Nanobody variants against a bacterial TetR family transcriptional regulator

The site posed a problem of mixed chemistry: on a largely helical surface, leucines, alanines and aromatic rings lay among acidic and basic side chains. A binder had to cover nonpolar surface without stranding charges away from water or a partner.

Target: MVRPQEFNTAEVLDKALGLFLRKGFEATSMSDLLAATGLSRSSLYAAFGGKRDLFLAAFDAYRAERTAALNRSLDSRPARAAIEAFFRSIIDTAHGREPSCGCMSTNQAVELAPHDAGIRERIAADFQAIEDAFCRTIARGQAEGSIAPARDARAIARLLVVAFPGFQVMVRAGADPVRLDAALKELLTLLGEVPFRPAV

Starting nanobody: QVQLVESGGGLVQPGGSLRLSCAASGFSIIFFSMNWYRQVPGQGLEWVTSIILDIAIEYADSVKGRFTVSRDNPKSTVSLQMNSLKPEDTGVYYCMAERLVLRPEEHWGQGTQVTVSS

Co-folded model of the target and the binder:
């Protein structure tokens, strides 16, 4: 006989994601998860199947929110400013009072993707979604004259996708924000300095 | 039982600083974008700053360079460090949490008063 579910799935996923983001997948024990979620071992296994399945559920939920937020942010402002704001937010976490937990997708690209095809597939989809969003945004900036038209939008987007995990890793490793600001300045030269705009 | 509670408001002289805190209870903020708004006397509600997950941090032009927002997901708190305060910054500051996909929802705090005057 199956017992009724006695917990809020979203609340369990929130707590699990917090642990996985702080400690990583391997370092998070089932005991840690039971303590954080308040579930019995039998309830957690019945609802999610185990540690990896709970991680995947939490990861998928986080990815969905992140994708929606990314698209909203990139669409809500001038193209160049939107791309800069994305990278600036990564660097700004280095100014926080608490140690950076990093980015779940970047962290799992390092920890689990080499050993888990399901994680690899999810991370590849994430990076592709970000590349597509950047490409669309850069193309918009080129059309409106705020981003130089000389370079191919897809090519720039691919470089940015390679770059942002580097910033994430450096921030998590405690890199100096001044150093990261300088690197971002150079990276953004890919967007050019030239508006296609006549003098007024 | 879902609640956001702001704190840290008060009276401060121009040029001074305050640090506001927003504590969430009854939910975790990790899936939420976190926002600060302010109600300025004689004006409507004004957006101040947002932390959009791990995607972007955005500031209204009137506060850029003076205000810094941060979040602590494990503690379910958001902080707003306000430096170089001006009389124009006077108002009731509200914390707002929003989520778009998993279960769309929006939570508002009750506000904390910030007064900047001589």
């Amino acid at each position: 006989m199956v017992r009724p579910q006695e917990f809020n799935t979203a609340e369990v996923l929130d707590k699990a994601l917090g642990l996985f983001l702080r400690k990583g997948f391997e370092a998070t024990s089932m005991s840690d998860l039971l303590a954080a979620t308040g579930l019995s071992r039998s309830s957690l296994y019945a609802a999610f199947g185990g540690k990896r399945d709970l991680f995947l559920a939490a990861f998928d939920a986080y990815r969905a929110e992140r994708t929606a937020a990314l698209n909203r942010s990139l669409d809500s402002r001038p193209a160049r400013a939107a791309i800069e704001a994305f990278f600036r937010s990564i660097i700004d976490t280095a100014h926080g009072r608490e140690p950076s937990c990093g980015c779940m997708s970047t962290n799992q690209a390092v920890e689990l993707a080499p050993h888990d095809a399901g994680i690899r597939e999810r991370i590849a989809a994430d990076f592709q979604a970000i590349e597509d969003a950047f490409c669309r945004t850069i193309a918009r900036g080129q059309a409106e004259g705020s981003i130089a038209p000389a370079r191919d939008a897809r090519a720039i987007a691919r470089l940015l996708v390679v770059a942002f995990p580097g910033f994430q890793v450096m921030v998590r490793a405690g890199a100096d924000p001044v150093r990261l600001d300088a690197a971002l300045k150079e990276l953004l030269t890919l967007l050019g300095e030239v508006p296609f705009r006549p003098a007024v | 039982q879902v609640q956001l509670v702001e704190s840290g408001g008060g009276l401060v002289q121009p040029g001074g600083s305050l640090r506001l805190s927003c504590a969430a209870s009854g939910f975790s903020i990790i899936f939420f974008s976190m926002n600060w708004y302010r109600q300025v006397p004689g004006q409507g509600l004004e957006w101040v700053t947002s932390i959009i997950l791990d995607i972007a941090i955005e500031y209204a032009d009137s506060v850029k360079g003076r205000f810094t927002v941060s979040r602590d997901n494990p503690k379910s708190t958001v902080s707003l460090q306000m430096n170089s305060l001006k009389p124009e910054d006077t108002g009731v500051y509200y914390c707002m949490a929003e989520r778009l996909v998993l279960r769309p929802e929006e939570h508002w705090g009750q506000g904390t008063q910030v007064t900047v005057s001589s």

All structures and binding outcomes here were predicted, with no experimental measurement behind them. Numbering runs sequentially along each chain, not by an antibody scheme. Edits were made in the binder, and each variant was compared with the parent, the best design up to that point.

1. I30→Y + I55→E + I57→Q. I30 had touched target L17, I55 had contacted target R66, A69, L70, F86 and S89, and I57 had lain against S89. The variant's predicted affinity decreased. No reliable pose emerged, leaving contacts unknown, but a carboxylate beside target L70 and F86 would plausibly have been costly.

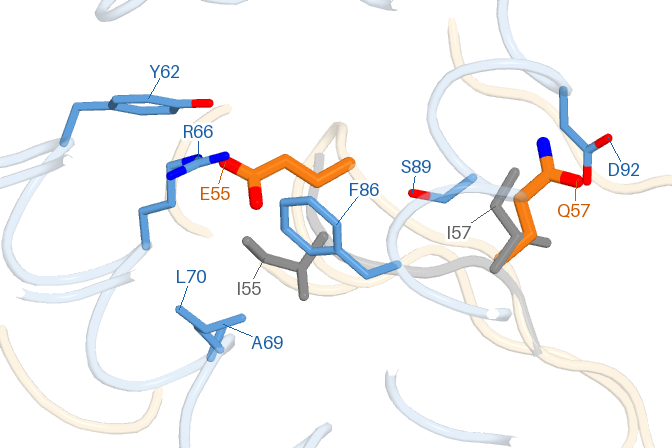
I55→E and I57→Q laid onto the parent's pose near target R66, L70, F86 and S89, with old side chains gray, new ones orange and target residues blue. The close-ups each come from a single predicted structure, whose polar contacts are dashed; the discussion ignores those that don't recur across predictions.

2. I30→Y + R99→W. I30 had rested on target L17, and R99 on target E65. The pair was predicted to be neutral for binding and was not kept. Y30 additionally reached target L21 and C101, and W99 reached target A10. Lost hydrogen bonds to target Y62 and S89 may have offset the extra packing.

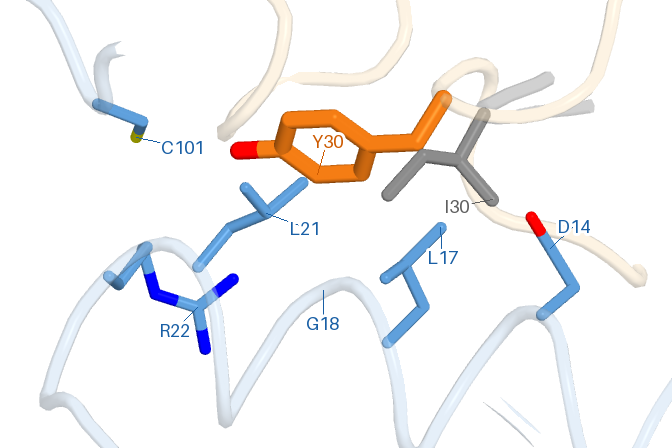
I30→Y beside target L17, L21 and C101.

3. E58→D + V101→Y. E58 had hydrogen-bonded to target S73 and formed a salt bridge with R77; V101 had contacted target A64 and E65. With these edits installed, the binder was expected to be inferior. The shorter D58 kept only the salt bridge. Y101 reached target A68, but binder L100 and L102 lost packing, suggesting that the ring disturbed CDR3.

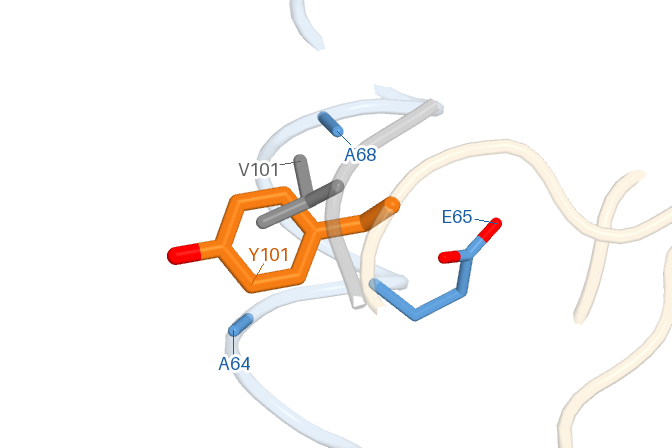
V101→Y beside target A64, E65 and A68.

4. E98→Q + V101→Y. E98 had paired with target R72, while V101 had sat against target A64 and E65. Modelled affinity stood below the parent's. Neutral Q98 found no stable partner, and binder L102 lost its backbone hydrogen bond to target E65. Tyrosine at 101 was again suspect, though never tested alone.

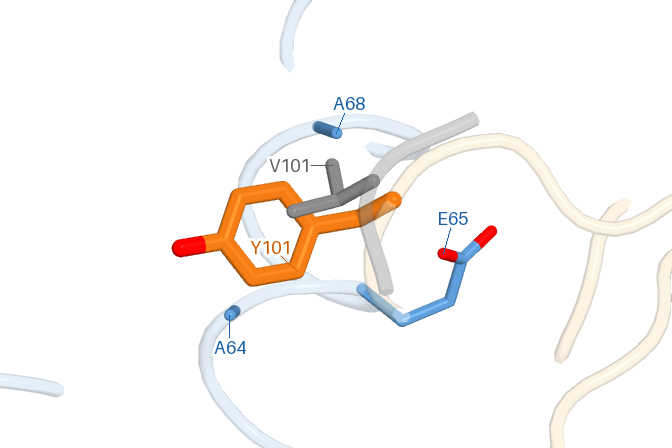
V101→Y near target A64, E65 and A68.

5. L100→K + V101→K. These residues had covered target A64, A68 and R72, and both had made backbone hydrogen bonds to E65. The variant was predicted to underperform the parent. Those bonds survived, but neither lysine formed a salt bridge, and binder E98 lost its bridge to target R72. Added positive charge probably suited this alanine-rich, arginine-flanked patch poorly.

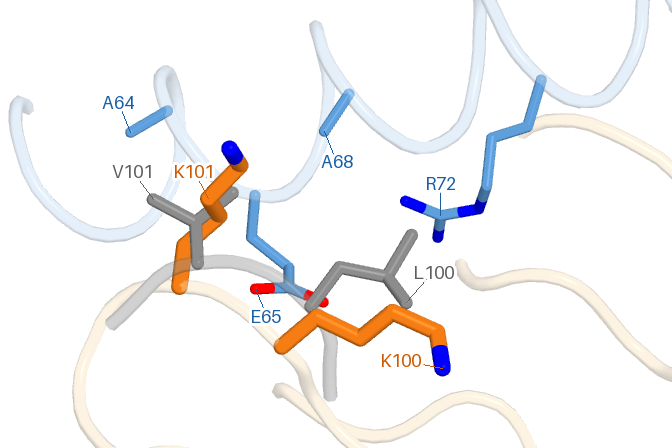
L100→K and V101→K near target A64, E65, A68 and R72.

6. L53→H + I55→L + L100→Y. L53 had touched target E65, R66 and A69; I55, target R66, A69, L70, F86 and S89; and L100, target E65, A68 and R72. The computed result looked like an even trade, and the parent stayed. The pose shifted: H53 met target Y62, L55 reached target F164 and Q168, and Y100 added target A69. The new contacts apparently only replaced those given up.

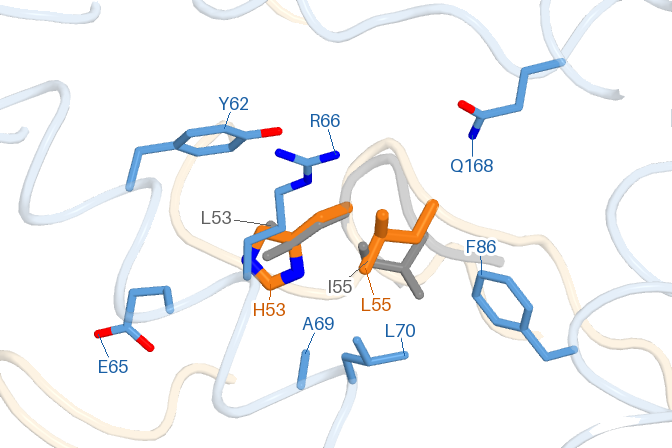
L53→H and I55→L near target Y62, R66, L70 and Q168, with the parent laid onto the new pose.

7. F31→M + A56→L + L102→I. F31 had lain among target L13, D14, L17, A61, Y62 and E65; A56 had touched target A85; and L102 had contacted target A10, A61 and E65. Predicted affinity increased, and the variant became the parent. M31 kept all but L13, L56 reached target F86, I102 gave up target A10, and binder R99 gained a salt bridge with target E65. Flexible methionine and the larger leucine may have fitted better, but no edit could be credited alone.

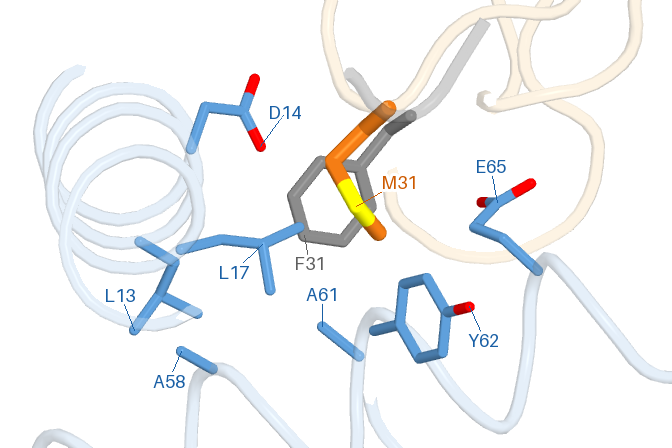
F31→M among target L13, D14, L17, A61 and Y62.

8. I55→F + R103→P. In this parent, I55 had packed only against target R66, and R103 had grazed target A10. The pair was computed to be favorable for binding and was carried forward. F55 spanned target R66, A69, L70 and F86, probably filling that largely nonpolar patch well enough to outweigh lost polar contacts with E65. P103 remained peripheral, although proline may have stiffened CDR3.

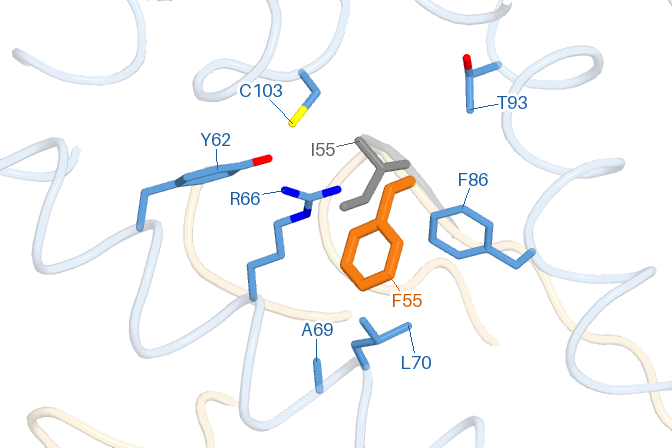
I55→F among target R66, A69, L70 and F86.

9. I30→V + F55→P + L56→T. I30 had contacted target D14, L17 and L21, F55 had covered the target's L70–F86 patch, and L56 had skimmed its edge. With these edits installed, the binder was predicted to be greatly inferior. It could not be placed with confidence. All three edits removed nonpolar bulk, and proline may also have distorted CDR2.

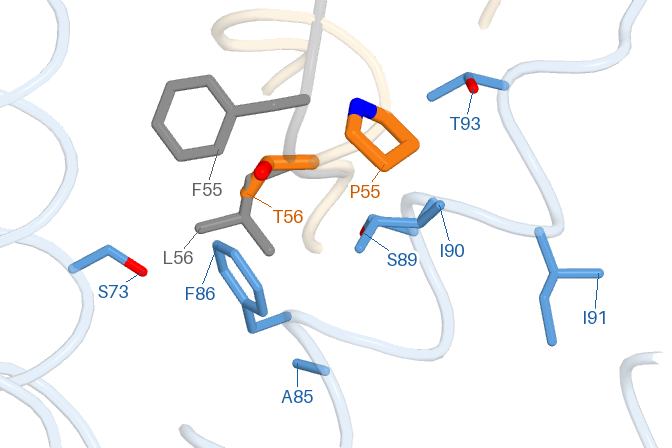
F55→P and L56→T laid onto the parent's pose near target S73, A85, F86 and S89.

10. I30→R + L53→W. I30 had lain against target D14, L17 and L21, and L53 against target E65 and R66. Predicted affinity stood far below the parent's. R30 formed a salt bridge with target D14 but left L21 and approached the like charge of R22. W53 moved toward target L17 and Y62, which binder M31 stopped touching. Repulsion, crowding or both may have outweighed the new bridge.

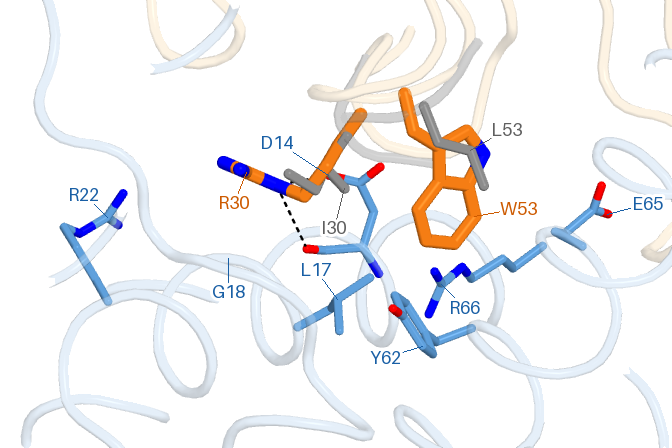
I30→R and L53→W near target D14, L17, R22 and Y62.

11. D54→E + E58→V. D54 had only brushed target L21 and T93, whereas E58 had bonded to target S73 and R77. The variant matched the parent in predicted binding and was not adopted. E54 made no lasting contact, and V58 merely grazed target R77 and A85. The salt bridge at 58 thus seemed dispensable, perhaps because water competed for it.

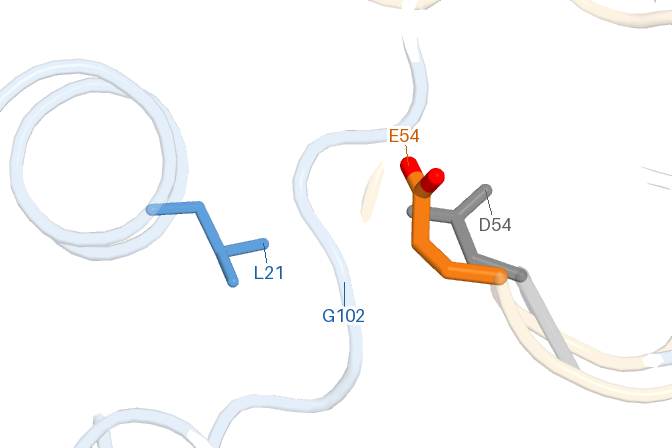
D54→E near target L21 and G102.

12. I57→H + L100→N. I57 had made a backbone hydrogen bond to target S89, and L100 had contacted target E65, A68, A69 and R72. The prediction looked like a large step backward. H57 lost its bond, N100 left both alanines, and the bridge from binder E98 to target R72 disappeared. A small amide probably could not replace leucine's nonpolar cover.

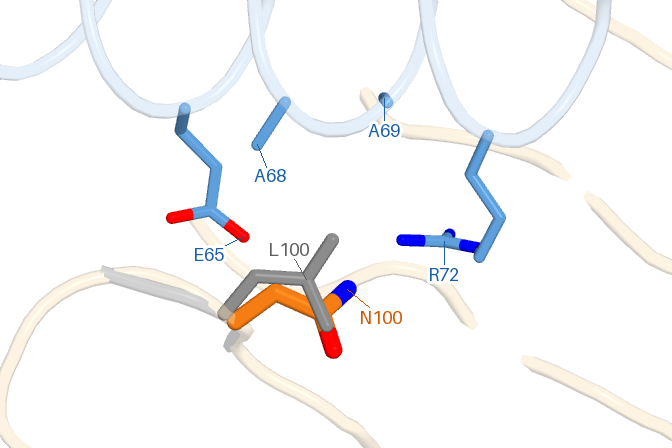
L100→N near target E65, A68, A69 and R72.

13. M31→F + F55→I. M31 had touched target D14, L17, A61 and Y62, and F55 had touched target R66, A69, L70 and F86. Computed affinity decreased. F31 gained target L13 but left A61 and Y62, while I55 contacted only target R66 and C103. This double reversion supported M31 and F55 as a pair without separating their contributions.

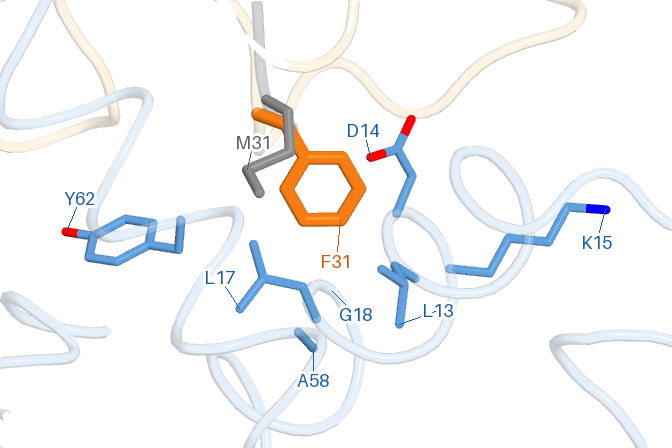
M31→F near target L13, D14, L17 and Y62.

14. I30→W + E58→L. I30 had contacted target D14, L17 and L21, and E58 had bonded to target S73 and R77. The pair was predicted to be favorable for binding and gave the new parent. W30 spread across target D14, G18, L21, R22 and C101, and both its backbone and binder S28 hydrogen-bonded to D14. L58 lay against target R77. Glycine's lack of a side chain plausibly left room for the indole, though neither edit was isolated.

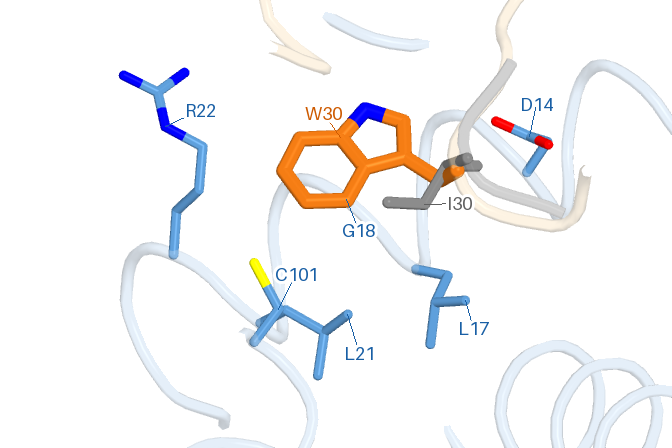
I30→W beside target D14, G18, L21, R22 and C101.

15. L56→T + I102→Y. L56 had touched target F86; I102 had packed against target A61 and A64, with a backbone hydrogen bond to E65. With these edits installed, the binder was expected to be inferior. T56 kept F86 and added target A85, but Y102 retained only A61. The ring may have been too large to let the backbone approach E65.

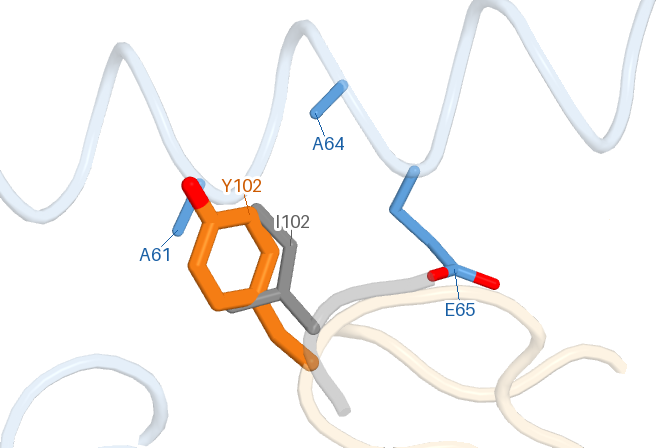
I102→Y near target A61, A64 and E65.

16. S28→Y + M31→R + V101→N. S28 had hydrogen-bonded to target D14, M31 had lain between the target's L13–L17 and A58–Y62 stretches, and V101 had covered target A64, E65 and A68. Modelled affinity stood below the parent's. Y28 lost the hydrogen bond, and N101 kept only its backbone bond to E65. R31 formed a salt bridge with D14, which apparently did not repay the lost packing.

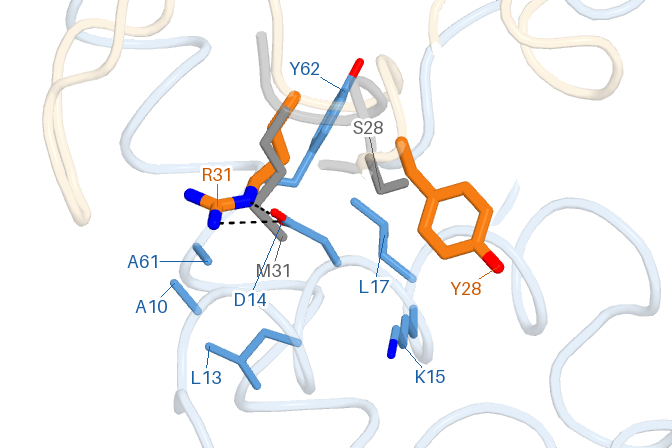
M31→R and S28→Y near target D14, K15, L17 and Y62.

17. S28→H + D54→Y. S28 had hydrogen-bonded to target D14, and D54 to target Y62. The variant was predicted to underperform the parent by a wide margin. Both bonds vanished as H28 settled against target E11 and K15, and Y54 against target L21 and Y62. Binder W30 lost its backbone bond to D14 and its contact with target R22, suggesting that the added bulk displaced CDR1.

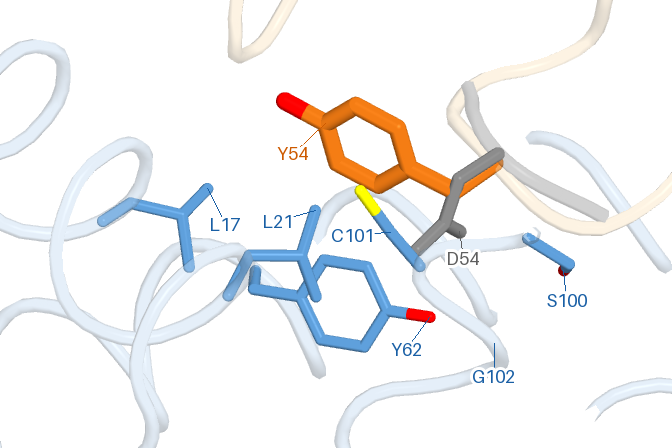
D54→Y near target L17, L21, Y62 and C101.

The best design was variant 14, carrying I30→W + F31→M + I55→F + A56→L + E58→L + L102→I + R103→P. Its interface was modelled with confidence, and its predicted binding was far better than that of the start.

Final nanobody: QVQLVESGGGLVQPGGSLRLSCAASGFSIWMFSMNWYRQVPGQGLEWVTSIILDFLILYADSVKGRFTVSRDNPKSTVSLQMNSLKPEDTGVYYCMAERLVIPPEEHWGQGTQVTVSS

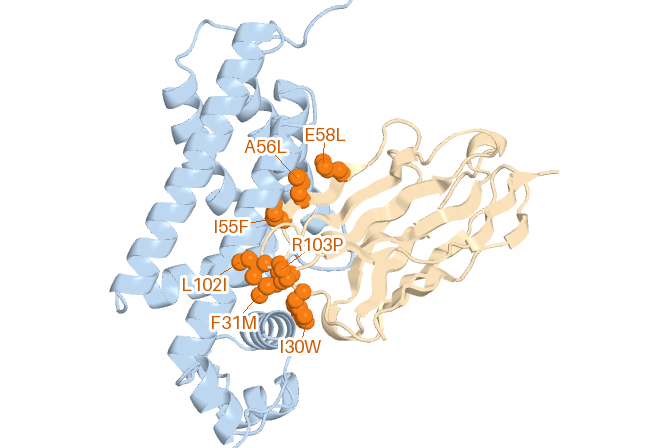
The final complex, with the target pale blue, the binder pale orange and side chains that differ from the start as orange spheres.

Because edits came in groups, the preferences at single positions remained inferences. In CDR1, the predictions favored tryptophan at 30 over target G18 and L21, flexible methionine at 31 between target L17 and Y62, and a small serine at 28 bonding to target D14. In CDR2, they favored phenylalanine at 55 against target L70 and F86, supported by aliphatic residues at 56 and 57; position 58 needed no charge. In CDR3, they favored nonpolar side chains at 100–102, compact at 101 and 102, covering the target's helical alanines while the backbone bonded to target E65, with binder E98 paired to target R72. They disfavored charged or small polar replacements at 30, 31, 55, 100 and 101, even where a salt bridge resulted, as well as proline at 55 and rings at 28, 54, 101 and 102.